Interviewer: What is the target, and where is the site?

Designer: It is a bacterial RapZ C-terminal domain-containing protein, and the site is a mostly helical surface. Every structure and binding effect here is predicted; nothing is measured.

Interviewer: The target sequence is: MDSQSAASKENVRILLFSFGFKHGVPVDANLLFDVRFLPNPYWQEDLRPKSGLQEEVSSYVVGSDQGRDFLELLEPLLLLVAAGMVRNKRDLRIGIGCTGGRHRSVAVVEALTHKLSVGSDFQVRASHRDIDKDAS

The starting binder, a nanobody, is: EVQLVESGGGLVQPGGSLRLSCTTSTSSFSDYAMGWYRQAPGKQRELVASIDRSHLTVYADSMKGRFTISRDNARNTVFLEMNNLTTEDTAVYYCNALRYPGAEVGENYWGQGTQVTVSS

Predicted complex (target, then binder):
């Protein structure tokens, strides 16, 4: 809660969304991150039917060494870019993609949304484009 | 309207421990990120710890290793375990509930606060 910069930062929204590459690459993102390099819950039988909204999947993905390191580097990068968008009065649209858009990309979006919401005065919104497309 | 009720504050000696609790009135508690903030006299409110709906935690740097946030979704309660307290931890501690459903601006609710005083 930084009151000295609140007025200019409060007008910019950070729009985070998850997607699956197999369901089409989004065309209107300012930033896109392919997170298929992170541990893949699909090969864990007990995690496969779940989604990145659930603790077990999130822990497997963003709680891994690679996931933690990625988020620690990504958060300050996104804040830097968002501060630049304030000058241009534009929203920052960030797409996070994995193969199906159900596990890894969802877990990353949830974690980033939380971190950015508590760590800044930016308005942060999240959506999960493809989370229900392969739910069986 | 979500109501947040904090408890567990009080007077404690330096080096002591306290456990804060915050109980919510909402049936959708599991959809909220829950957090603890504090405000000392003459200072701005600052984050202490936060836990999201997938149990990922964020701590302010000065609290790492001493404070632990957890949640019990069955009891609609978030906890803050505070260890090795010093006089610099004296503040009013506020519970926070934050929900960000889809593309809409999230819901943000605050409790009335509970006083923690660390004094010899």
């Amino acid at each position: 809660m930084d009151s000295q910069s609140a007025a200019s930062k409060e007008n910019v929204r950070i729009l985070l969304f998850s997607f699956g590459f197999k369901h089409g690459v989004p065309v209107d993102a300012n930033l896109l991150f392919d997170v298929r390099f992170l541990p893949n819950p699909y090969w864990q039988e007990d995690l496969r039917p779940k989604s990145g909204l659930q603790e077990e999947v999130s822990s497997y993905v963003v709680g891994s060494d690679q996931g933690r390191d990625f988020l620690e580097l990504l958060e300050p990068l996104l804040l830097l870019v968002a501060a630049g968008m304030v000058r241009n009065k534009r929203d920052l649209r960030i797409g996070i993609g994995c193969t199906g858009g159900r596990h890894r990309s969802v877990a990353v979006v949830e974690a980033l949304t939380h971190k950015l919401s508590v760590g800044s005065d930016f308005q942060v919104r999240a959506s999960h484009r493809d989370i229900d497309k392969d739910a069986s | 309207e979500v109501q947040l009720v904090e408890s567990g504050g009080g007077l404690v000696q330096p080096g002591g421990s306290l456990r804060l609790s915050c109980t919510t009135s909402t049936s959708s508690f599991s959809d909220y990120a829950m957090g603890w903030y504090r405000q000392a006299p003459g200072k701005q409110r600052e984050l202490v710890a936060s836990i999201d709906r997938s149990h990922l935690t964020v701590y302010a740097d000065s609290m790492k290793g001493r404070f632990t946030i957890s949640r019990d979704n069955a009891r609609n309660t978030v906890f803050l375990e505070m260890n090795n307290l010093t006089t610099e931890d004296t503040a009013v501690y506020y519970c926070n509930a934050l929900r960000y459903p889809g593309a809409e601006v999230g819901e943000n609710y605050w409790g009335q606060g509970t006083q923690v005083t660390v004094s010899s």

How do they meet?

Designer: Numbering runs sequentially along each chain, without an antibody scheme. The binder's CDR2 loop makes most contacts, reaching target residues including E55, E110, H114 and V118. CDR3 meets target T113 and R125. Each trial edits the best design so far, called the template.

Interviewer: Evaluate V58R: better, worse or equivalent?

Designer: A far worse binder, by prediction. In CDR2, V58 rests against target V118; with arginine, no reliable pose emerges. A long, charged side chain probably suits that nonpolar contact poorly. V58 stays.

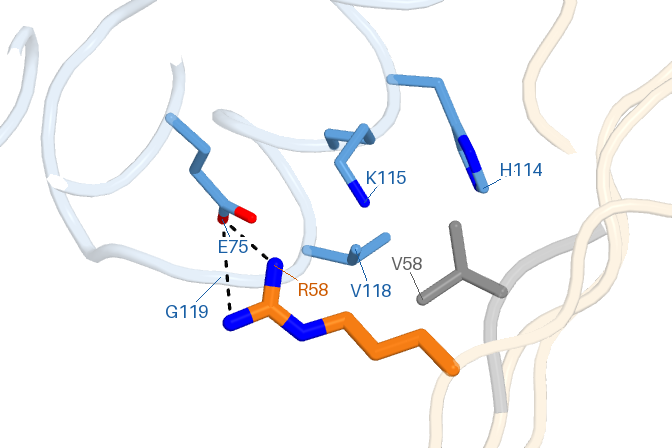
V58R near target H114, K115 and V118, with the old side chain gray, the new one orange and target residues blue. Each close-up shows one of several predicted models, with close polar atoms joined by dashes; a bond that most other predictions lack is treated as absent in the text.

Interviewer: Is D52F/H55G likely to hurt the interaction?

Designer: Yes, it is predicted to hurt badly. These CDR2 residues lie against target H114 and E55, respectively, and the variant has no dependable placement. Either edit could be responsible, and neither is kept.

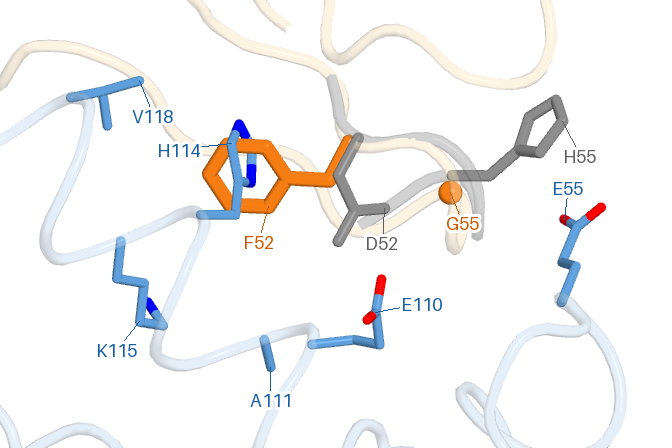
D52F/H55G laid onto the template's pose, near target E55, E110 and H114.

Interviewer: Does L98R/V105S make the binder stick better?

Designer: Yes, predicted binding improves, and this becomes the template. In CDR3, L98 grazes target S117, while R98 also brushes H114 and V118. S105 gives up valine's faint contact with target R125. The pose shifts, bringing binder A33, R53 and L56 against target H114, S58 and R68, respectively. That repositioning may explain the gain, but neither edit can be credited alone.

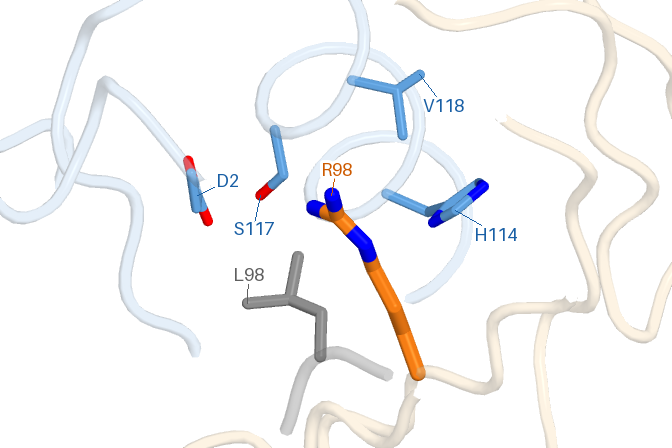
L98R near target H114, S117 and V118.

Interviewer: Say what H55G/R98L does to the interaction.

Designer: It loosens the modelled interaction greatly. The template's H55 touches and hydrogen-bonds to target E55, and glycine has no side chain to do so. R98, with its light contacts, is replaced too. No convincing pose remains, so the template stands.

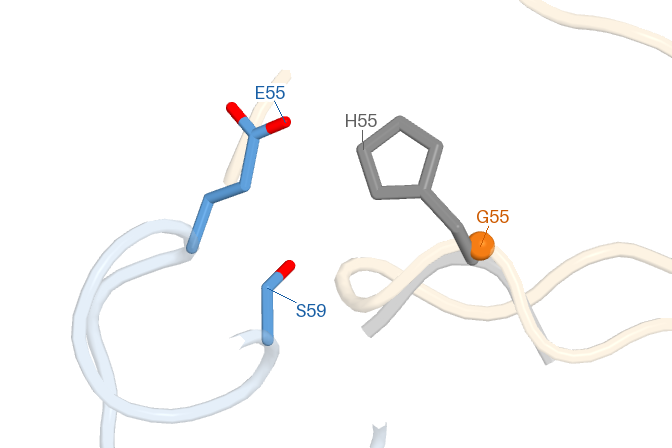
H55G laid onto the template's pose, near target E55 and S59.

Interviewer: Characterise the effect of S50G.

Designer: Strongly unfavourable: predicted binding suffers. In CDR2, S50 hydrogen-bonds to target H114. Glycine removes the hydroxyl and makes the backbone more flexible, either of which could explain why the pose becomes uncertain. S50 stays.

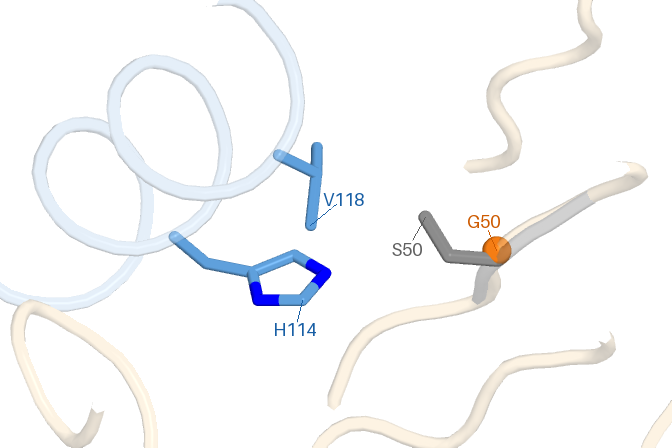
S50G laid onto the template's pose, near target H114 and V118.

Interviewer: Is S30D/R98Y better, worse or equivalent?

Designer: Far worse in the prediction, so both edits are dropped. S30, in CDR1, only skims target E55, and R98's contacts are similarly light, which hardly explains the lack of a trustworthy pose. Repulsion between the new aspartate and target E55 is one possibility.

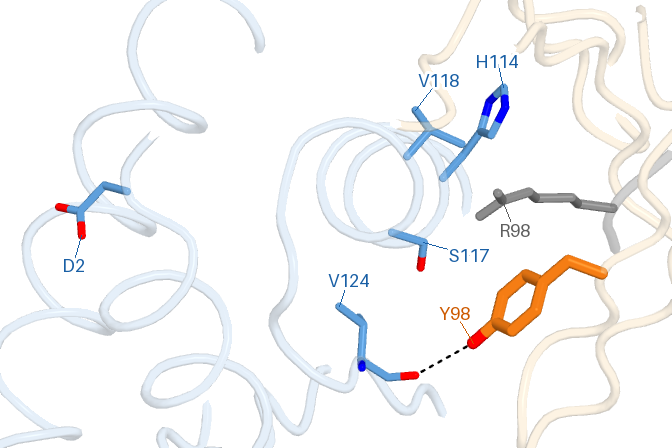
R98Y near target H114, S117 and V118.

Interviewer: Would S30I/R53T hurt the interaction?

Designer: Yes, it is expected to hurt severely. In CDR2, R53 forms a salt bridge with target E110, hydrogen-bonds to the backbone of L53 and leans on L53 and S58. Short, neutral threonine probably cannot replace that, though S30I may contribute. The variant has no clear pose and is set aside.

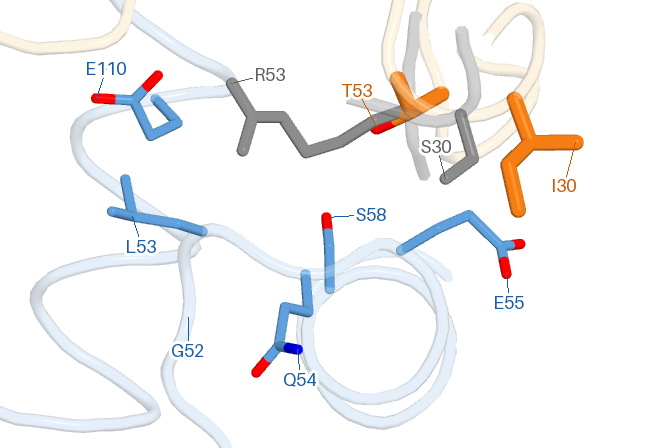
S30I/R53T near target L53, E55, S58 and E110.

Interviewer: Does Y100L/P101R improve the binder's hold?

Designer: Yes, computed binding improves, and both CDR3 edits carry forward. Y100 lies against target T113, H114 and S117; the smaller leucine keeps only H114. Position 101 has no consistent contact before or after. As the pose shifts, binder L56 and V58 gain target A111 and K115, while binder A33 loses target H114 and binder R53 loses target L53. This mixed exchange does not clearly explain the gain.

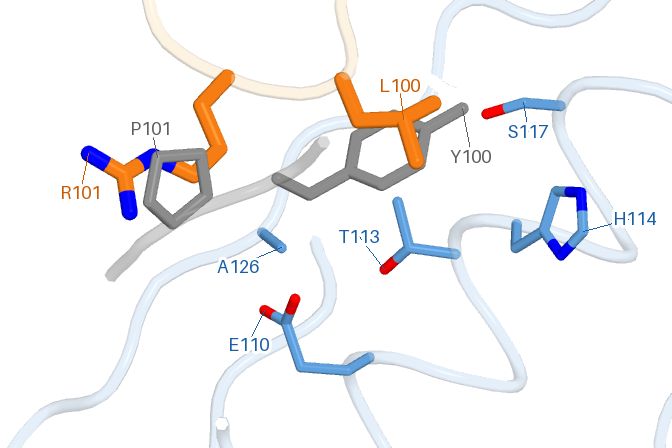
Y100L/P101R near target E110, T113, H114 and S117.

Interviewer: What does S54R/E104M do to the interaction?

Designer: It loosens it sharply, by prediction. In CDR2, S54 hydrogen-bonds to the backbone of target L53 and sits against E55, where arginine may be too bulky. E104, in CDR3, has no lasting contact, but its edit could matter indirectly. No reliable pose results, and the template stands.

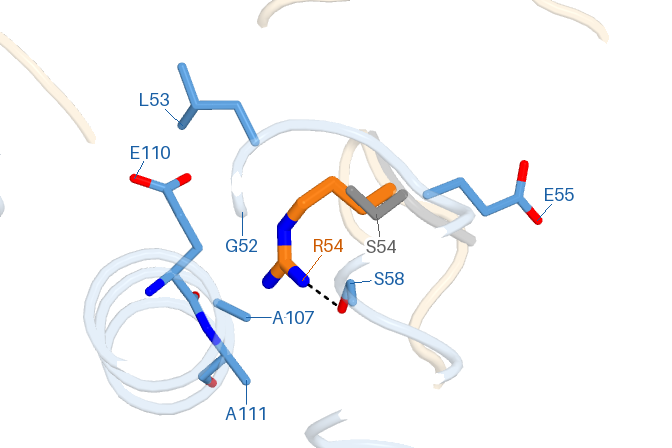
S54R near target L53, E55, S58 and E110.

Interviewer: Characterise the effect of R98L.

Designer: Favourable: predicted binding improves, making this the template. Both side chains rest on target S117, so contacts do not explain it. Since restoring leucine helps here, the earlier L98R/V105S gain may have come from V105S, or the preference may depend on the surrounding loop.

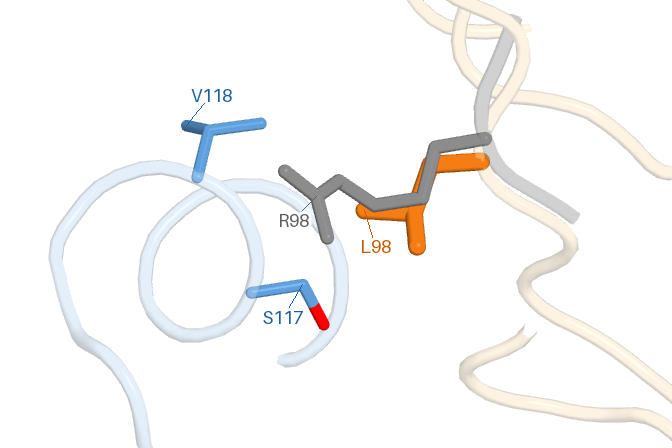
R98L near target S117 and V118.

Interviewer: Evaluate V58E/L98S.

Designer: A far worse binder, as modelled, and not kept. Binder V58 lies against target K115 and V118, and L98 against S117; afterwards the pose is unresolved. As with V58R, charge beside target V118 may be unwelcome, though L98S is not ruled out.

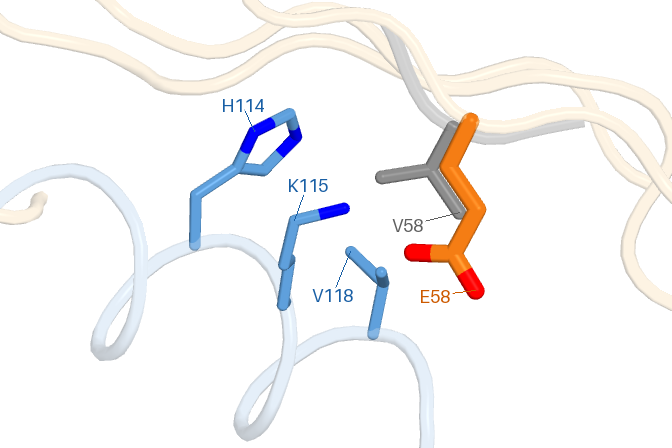
V58E laid onto the template's pose, near target H114, K115 and V118.

Interviewer: Is D52L/H55G likely to hurt?

Designer: Yes, predicted binding falls steeply. Binder D52 and H55 meet target H114 and E55, whereas the variant has no credible placement. Losing histidine is a recurring suspect, but always alongside another edit. The template is unchanged.

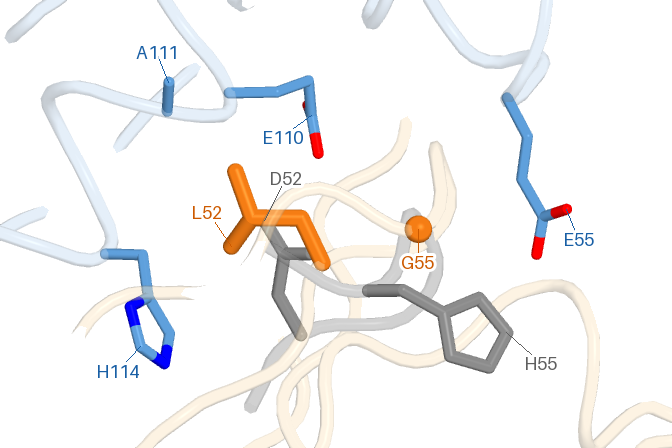
D52L/H55G near target E55, E110 and H114.

Interviewer: Does H55S/G102A make it stick better?

Designer: No, expected binding is much worse. Serine may be too short to reproduce H55's contact with target E55. G102 only grazes target R125, but alanine could restrict how CDR3 bends. The pose is uncertain, and neither edit stays.

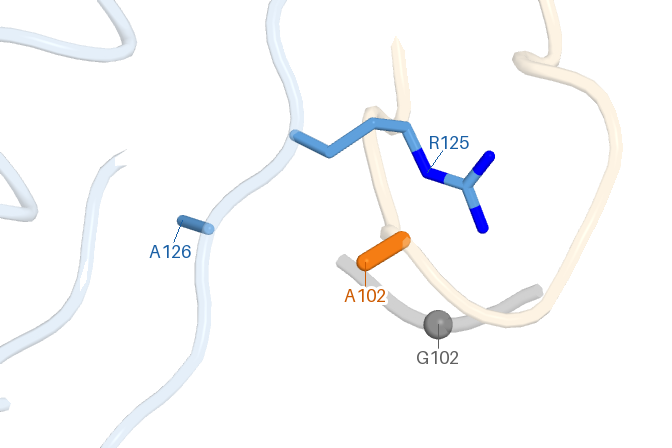
G102A laid onto the template's pose, near target R125 and A126.

Interviewer: Say what D52T/G106D does.

Designer: It greatly loosens the predicted interaction. Binder D52 touches target H114, while G106, in CDR3, has no regular partner. Branched threonine might fit poorly, or replacing glycine might distort the loop. No dependable pose appears, and both are dropped.

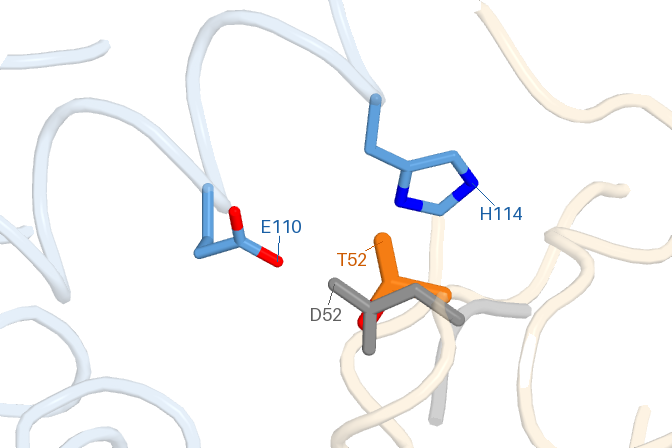
D52T laid onto the template's pose, near target E110 and H114.

Interviewer: Characterise the effect of D52Y.

Designer: Favourable: computed binding improves, and the edit is kept. Tyrosine retains the contact with target H114 and also reaches E110, lying against it and forming a hydrogen bond. Replacing a negative charge with a hydrogen-bond donor plausibly suits that glutamate. Binder H55 gains contact and a hydrogen bond with target S58, while binder S54 stops resting on E55. Phenylalanine lacks the hydroxyl, but D52F came with H55G, so that comparison is inconclusive.

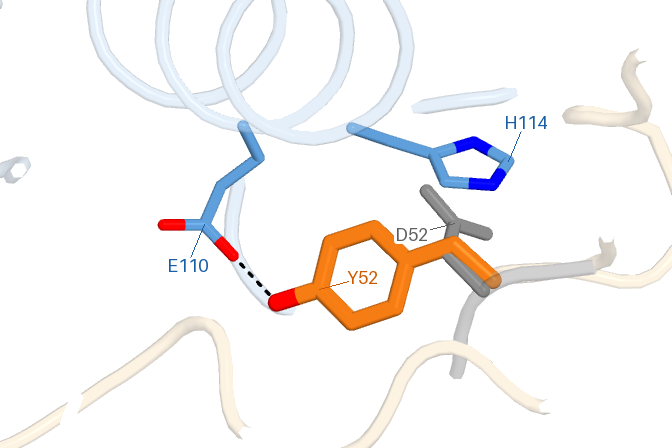
D52Y near target E110 and H114.

Interviewer: Which design is best overall?

Designer: The one carrying D52Y/Y100L/P101R/V105S. It is predicted to bind far better than the start, with a confidently modelled interface. Its sequence is: EVQLVESGGGLVQPGGSLRLSCTTSTSSFSDYAMGWYRQAPGKQRELVASIYRSHLTVYADSMKGRFTISRDNARNTVFLEMNNLTTEDTAVYYCNALRLRGAESGENYWGQGTQVTVSS

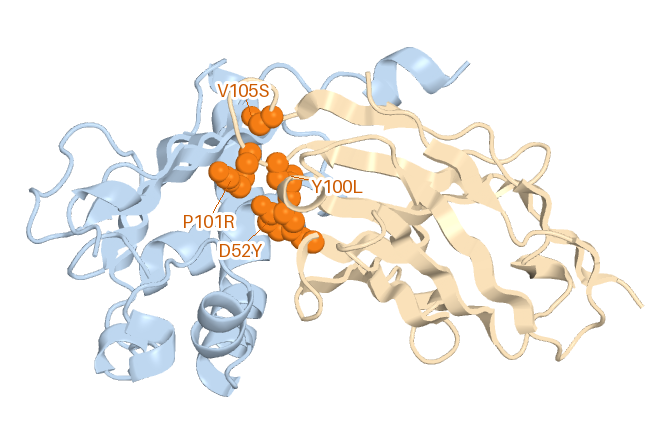
The final complex, with the target pale blue, the binder pale orange and side chains that differ from the start as orange spheres.

Interviewer: What does this target want from a binder?

Designer: The predictions favour an interface carried by CDR2. Its polar contacts use a small hydroxyl at binder position 50 for target H114, tyrosine at 52 for E110 and H114, and arginine at 53 for E110. In the final model, binder S54 hydrogen-bonds to target E55, and binder H55 to target S58 and the S59 backbone.

Aliphatic side chains complete the patch: binder L56 on target A111, V58 on K115 and V118, and L100 on T113 and H114. Binder R101 also reaches target L53 and E110 in that model, and leucine is preferred over arginine at 98 in this version of CDR3.

The clearest edits to avoid are glycine at 50 and arginine at 58. The predictions also disfavour shortening R53 or H55, enlarging S54 and placing glutamate at 58, though that evidence comes only from paired edits.